How does a small helical protein hold on to a surface where oily and charged groups sit side by side? The site here, on a head decoration protein from Pseudomonadaceae, mixes phenylalanine and proline rings with arginine and lysine, so a binder must cover the first kind while accommodating the second. Every structure and outcome we discuss is computed, and none comes from a measurement.

The target sequence: MSNPERKSYLPTQLSAGDFPIVMDTGVIAAGQKLARGAVLGQVTASGEFLLCKAAAEDGSQKPTAILDQDVDTTDGAKSVPIRLTGQVLGSQLTLGEGLSLAAAKAALRPLCLFIR

The starting binder, 69 residues long: SREEIDAALERLDRMERMAEYWLEELEEAIKEGEDGEETEDNRELAEDVKMALAEIRAKKAALREAKAQ

Here is the predicted structure of the unmutated complex.
């Protein structure tokens, strides 16, 4: 390990070690203004991500990722980092209309995205 | 398709192995840890990981049955 002080960049650390964070680039659909921590669902037809809302019928009603960077897509879709696995604090999440914390936790758990 | 099922099984297998590894680490930390907030947090996370494993294994079983048909 060349620089152990670099671990201080982690916002939360488990005593047993960190659960791996897997991040990817996700395309956030146009017309959204979202903060880091927004719980996202993926539109089946396009593969683009929207704020997860329970009443959606396009696939984005299923929580699948968490937004890792503030984004404004008012003027068009943008590619930004999304978090696919790891741990997040429930108090830092933005939940779309109709999505409860309990429902987000249950949906993300088998994807190894754990809400604390 | 069978190719989509195989890809899904590979993703679930990676998730399962990762979750099993972290559960072992969490259980060791709980066993060696002192009572307190950190150990309680580890116990809560370990329960979530156990639930994730059960869910992942159920999805794998369903996909294997679908592939066999």

Each variant is compared with its parent, the best design up to that point.

## Variant 1: N42Y and E55Y

We begin in the binder's second helix, where Asn42 grazes the target's Leu14, and Glu55 forms a salt bridge with the target's Arg109 while resting against Pro110. With tyrosine at both positions, computed binding goes down.

The binder shifts: Tyr42 meets the target's Ala16, and Tyr55 keeps Pro110 but loses the salt bridge. Binder Asp48 picks up Arg109, while Ile56 leaves Pro110. The lost charge may matter, but we cannot separate the two replacements.

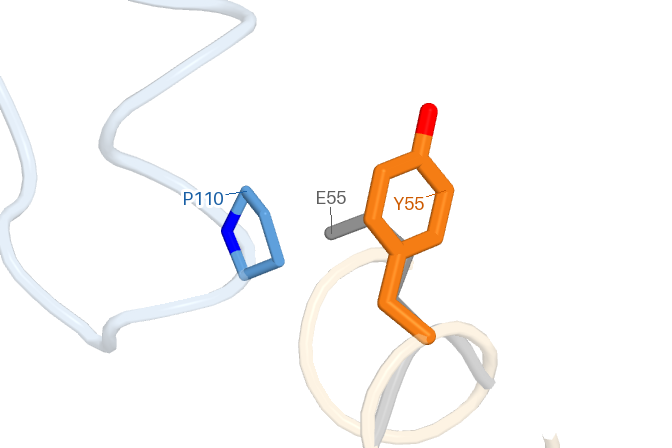
E55Y near target Pro110, with the old binder laid onto the new pose; close-ups show old side chains gray, new ones orange and target residues blue. In every panel, a dashed line is a polar contact in that particular model; the text counts only contacts that most of the models share.

## Variant 2: M15L

Met15, in the binder's first helix, lies against the target's Thr85 and Cys112. The leucine variant is a better predicted binder and becomes the parent.

Leu15 keeps Cys112 and trades Thr85 for Leu111. A shorter, less flexible hydrophobic side chain probably settles more readily on this patch.

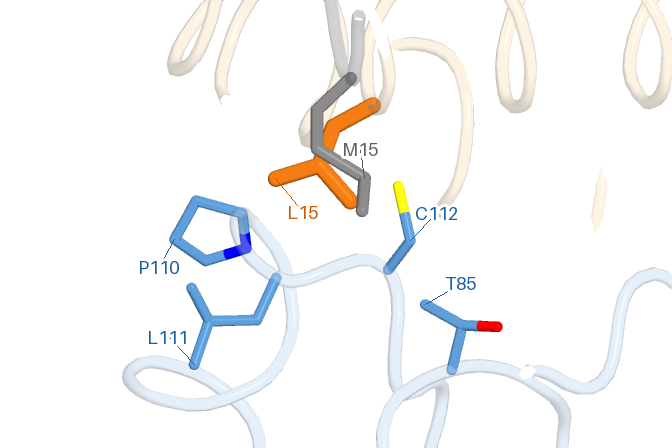
M15L with target Thr85, Pro110, Leu111 and Cys112.

## Variant 3: E55F

We return to binder Glu55, the partner of the target's Arg109 and Pro110, and change it alone. Phenylalanine is strongly disfavored by the calculation.

The ring touches Pro110 but cannot form a salt bridge. Binder Asp48 again pairs with Arg109, apparently without making up for the missing glutamate.

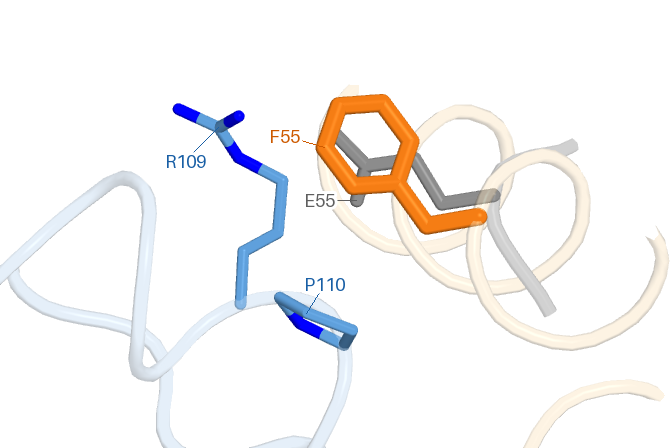
E55F with target Arg109 and Pro110.

## Variant 4: L15F

Binder Leu15 touches the target's Leu111 and Cys112. When phenylalanine takes its place, computed binding drops sharply.

Phe15 has the same partners, so contacts alone do not explain this. Perhaps the broad, rigid ring fits less comfortably than either leucine or methionine.

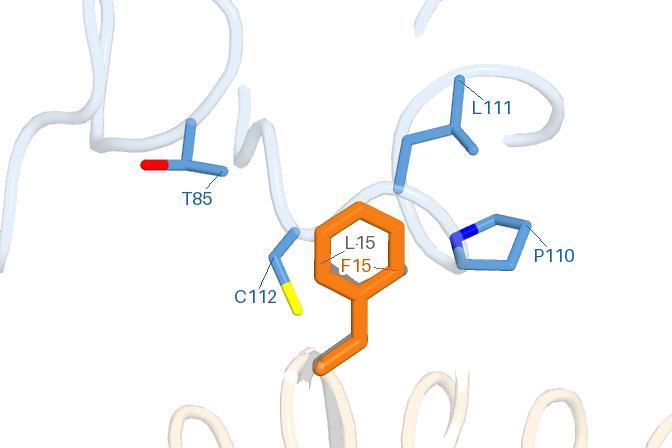
L15F with target Thr85, Pro110, Leu111 and Cys112, the old binder laid onto the new pose.

## Variant 5: A52I

Ala52, in the binder's second helix, sits against the target's Arg109 and Phe114. With isoleucine there, the design is far less likely to bind, by the model.

No reliable arrangement of the complex emerges, so we have no new contacts to read. Plausibly the helix lies so close to the target that only a small side chain fits.

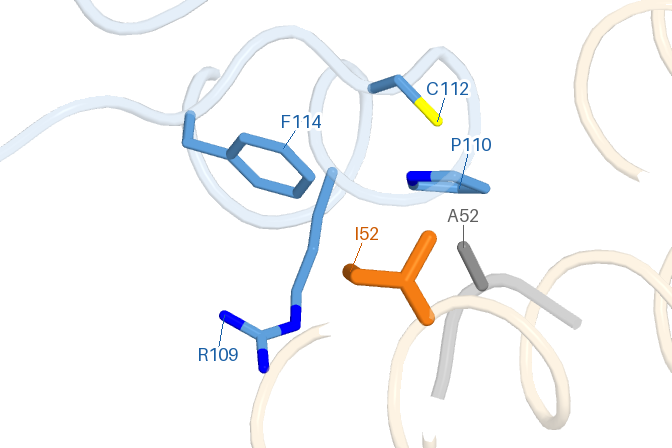
A52I with target Arg109, Pro110, Cys112 and Phe114.

## Variant 6: A19W

Another alanine, Ala19 in the binder's first helix, just brushes the target's Cys112. Tryptophan is predicted to be severely damaging.

The model cannot place this binder with any certainty. A light contact need not mean spare room, and the large indole may push the partners apart.

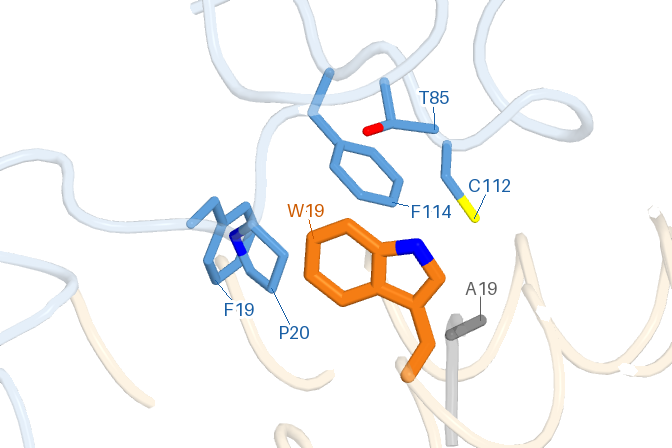
A19W with target Phe19, Pro20, Thr85, Cys112 and Phe114.

## Variant 7: E34L and E55D

Binder Glu34 lies in a loop with no lasting target contact, while Glu55 meets the target's Arg109 and Pro110. Replacing them with leucine and aspartate gives a poorer predicted binder.

Leu34 stays off the target, and Asp55 keeps both the salt bridge and Pro110, so the contacts offer no explanation. The shorter acid may pair with poorer geometry, or the loop replacement may be responsible.

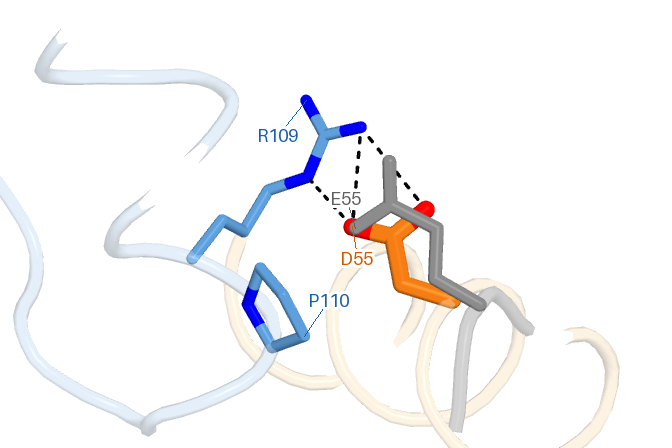
E55D with target Arg109 and Pro110.

## Variant 8: I56R

Ile56, in the binder's second helix, leans on the target's Pro110. Arginine here sends computed binding steeply down.

The complex has no dependable structure. The replacement probably costs a nonpolar cover for the proline ring, and it may also bring positive charge too near the target's Arg109.

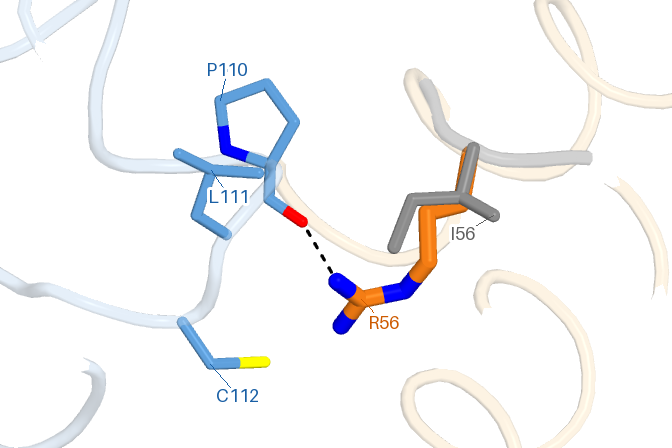
I56R with target Pro110, Leu111 and Cys112.

## Variant 9: W22H and E38S

In the current parent, Trp22 of the first helix touches the target's Ala16, Pro20, Gln87 and Phe114, while Glu38 of the second has no regular partner on the target. Histidine and serine together are predicted to be advantageous, and both pass into the new parent.

His22 lies against the target's Phe19 and Pro20 and hydrogen-bonds to the backbone of Asp18. Ser38 stays clear of the target. A compact polar ring may suit a loop with accessible backbone groups, although neither replacement is tested alone.

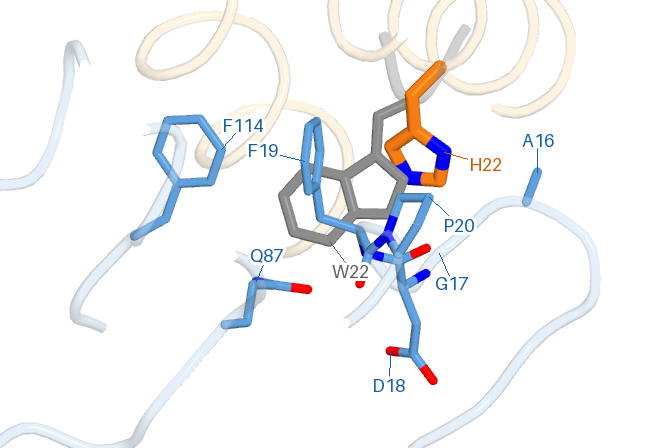
W22H with target Ala16, Gly17, Asp18, Phe19, Pro20, Gln87 and Phe114.

## Variant 10: K31R

Lys31, in the binder's first helix, makes no persistent contact with the target. Arginine leaves computed binding essentially unchanged, and the parent stays.

Arg31 finds no partner either. We would expect little from exchanging one positive side chain for another outside the interface.

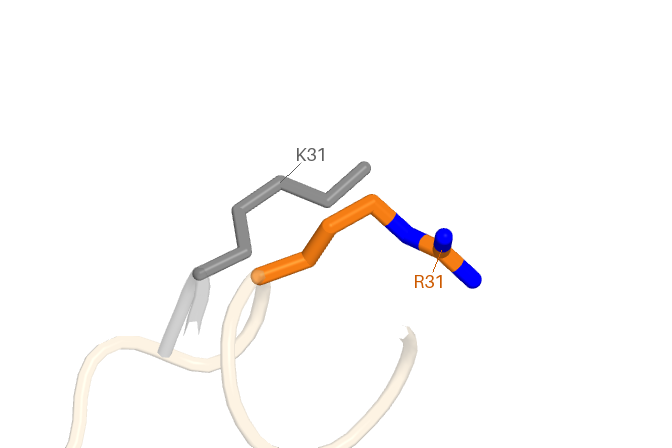
K31R, with no target residue close enough to be drawn.

## Variant 11: A19P and H22Y

Binder Ala19 now skims the target's Phe19 and Cys112, and His22 holds the Asp18 backbone while touching Phe19 and Pro20. Proline at 19 with tyrosine at 22 is disfavored by the calculation.

Pro19 presses more fully on alanine's neighbors. Tyr22 touches the same loop residues as histidine but lacks the hydrogen bond, and binder Val49 loses the target's Phe19. The missing bond, or proline distorting the helix, could each account for the decline.

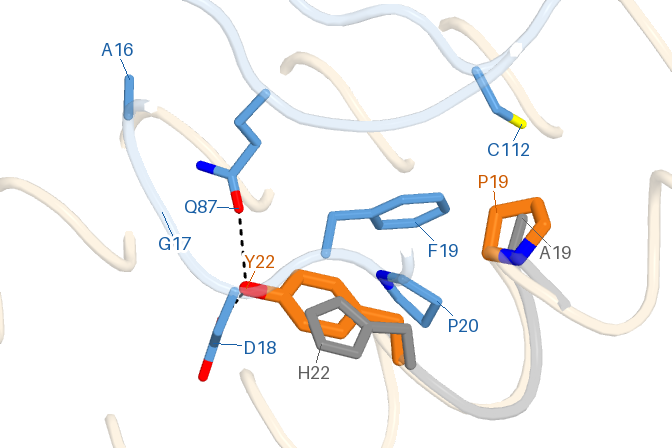
H22Y and A19P with target Ala16, Gly17, Asp18, Phe19, Pro20, Gln87 and Cys112.

## Variant 12: V49I and M51P

In the binder's second helix, Val49 touches the target's Phe19 and Phe114, and Met51 lies along Arg109. Isoleucine and proline are predicted to be tolerated, with no real gain, so neither is kept.

Both retain the old partners. Isoleucine is a modest enlargement of valine, but proline usually strains a helix, so I would be cautious about generalizing from this pair.

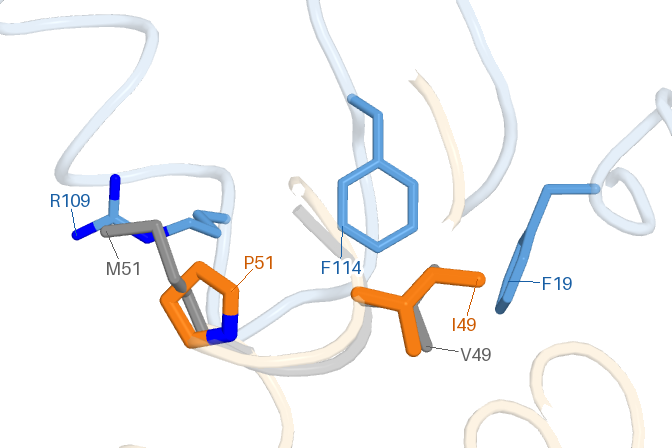
V49I and M51P with target Phe19, Arg109 and Phe114.

## Variant 13: E25S

Glu25, in the binder's first helix, only glances off the target's Ser15 and Ala16. With serine, the design is about as likely to bind, by the model, and we keep the parent.

Ser25 has no stable contact, and the binder shifts its position. Those light touches seem to contribute little.

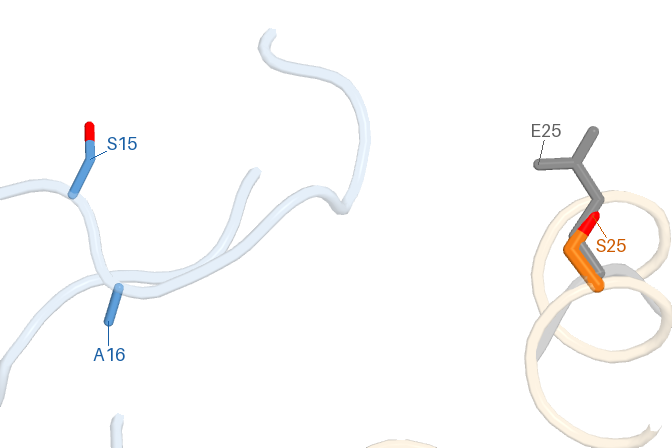
E25S with target Ser15 and Ala16.

## Variant 14: I56S

Back at binder Ile56, which rests on the target's Pro110, we now have serine. This is a much poorer predicted binder.

Ser56 falls out of contact, and binder Lys59 loses Pro110 too, although Leu45 gains the target's Phe19. With both a long charged residue and a small polar one faring badly, the proline appears to need a hydrophobic partner here.

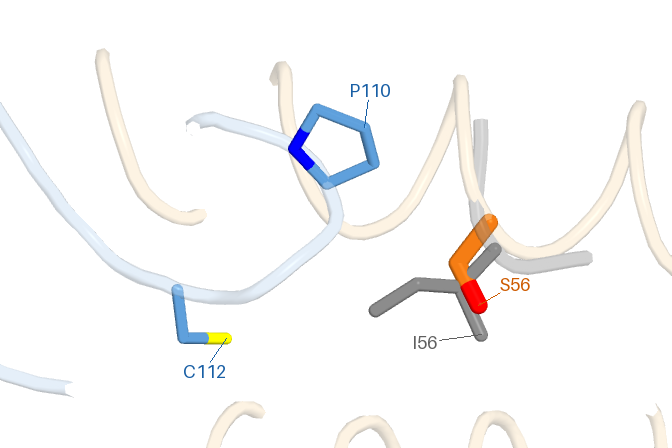
I56S with target Pro110 and Cys112.

## Variant 15: L26H and M51L

Binder Leu26 touches the target's Ala16, and Met51 touches Arg109. With histidine and leucine, respectively, computed binding holds level, and the parent remains.

Leu51 keeps Arg109, but His26 leaves the target and binder His22 loses Pro20. These contacts may be dispensable, or the two replacements may offset each other.

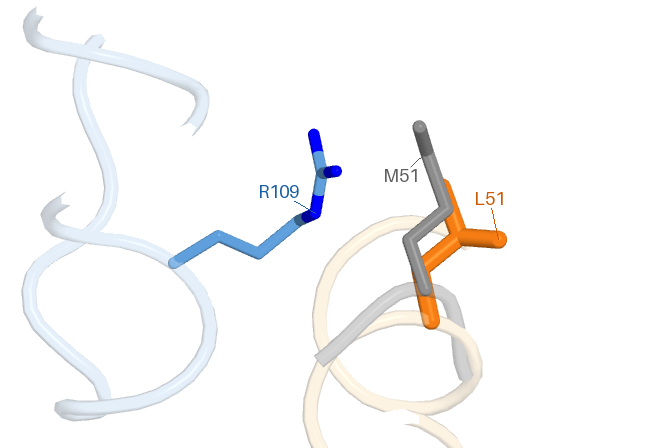
M51L with target Arg109.

## Variant 16: A52V

Binder Ala52, against the target's Arg109 and Phe114, becomes valine. The calculation disfavors this heavily.

As with isoleucine, no trustworthy complex is found. Both residues branch close to the backbone and favor helices less than alanine does, so crowding, a less stable helix or both may be the cause.

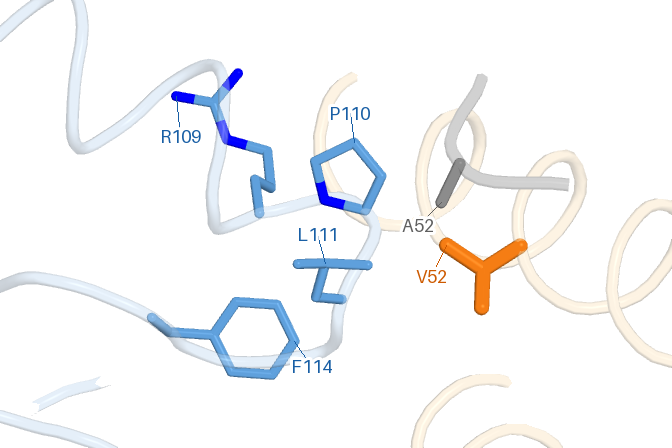
A52V with target Arg109, Pro110, Leu111 and Phe114.

## What this target asks of a binder

The best design is variant 9, carrying M15L, W22H and E38S. It is a far better predicted binder than the starting design, and its interface is modelled with confidence.

Its sequence: SREEIDAALERLDRLERMAEYHLEELEEAIKEGEDGESTEDNRELAEDVKMALAEIRAKKAALREAKAQ

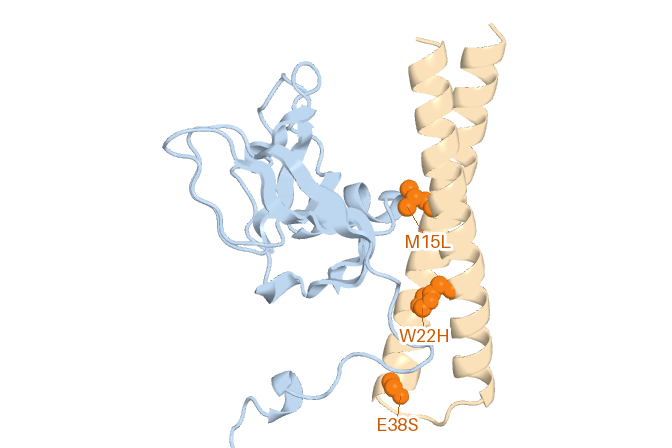
The whole final complex, with the target pale blue, the binder pale orange and the side chains that differ from the start as orange spheres.

On the binder's first helix, the predictions favor leucine at 15, against the target's Leu111 and Cys112, and alanine at 19. They also favor histidine at 22, bonded to the target's Asp18 backbone, though only as tested alongside Ser38. Binder Met18, never varied, covers the target's Phe19, Pro20 and Val22.

On the second helix, they favor alanine at 52 against the target's Arg109 and Phe114, glutamate at 55 to pair with Arg109, and hydrophobic isoleucine at 56 on Pro110. Binder Leu45, Asp48 and Val49 also surround Phe114, and Asp41 forms a salt bridge with the target's Arg116, though of these only Val49 is varied. Binder positions 25, 26, 31 and 51 appear more forgiving.

The predictions argue against bulky rings at 15 and 19, branched side chains at 52, aromatics in place of the acid at 55, and polar or charged residues at 56. Above all, they favor side chains that match the available space and the neighboring charge, since none of the enlargements tried improves computed binding.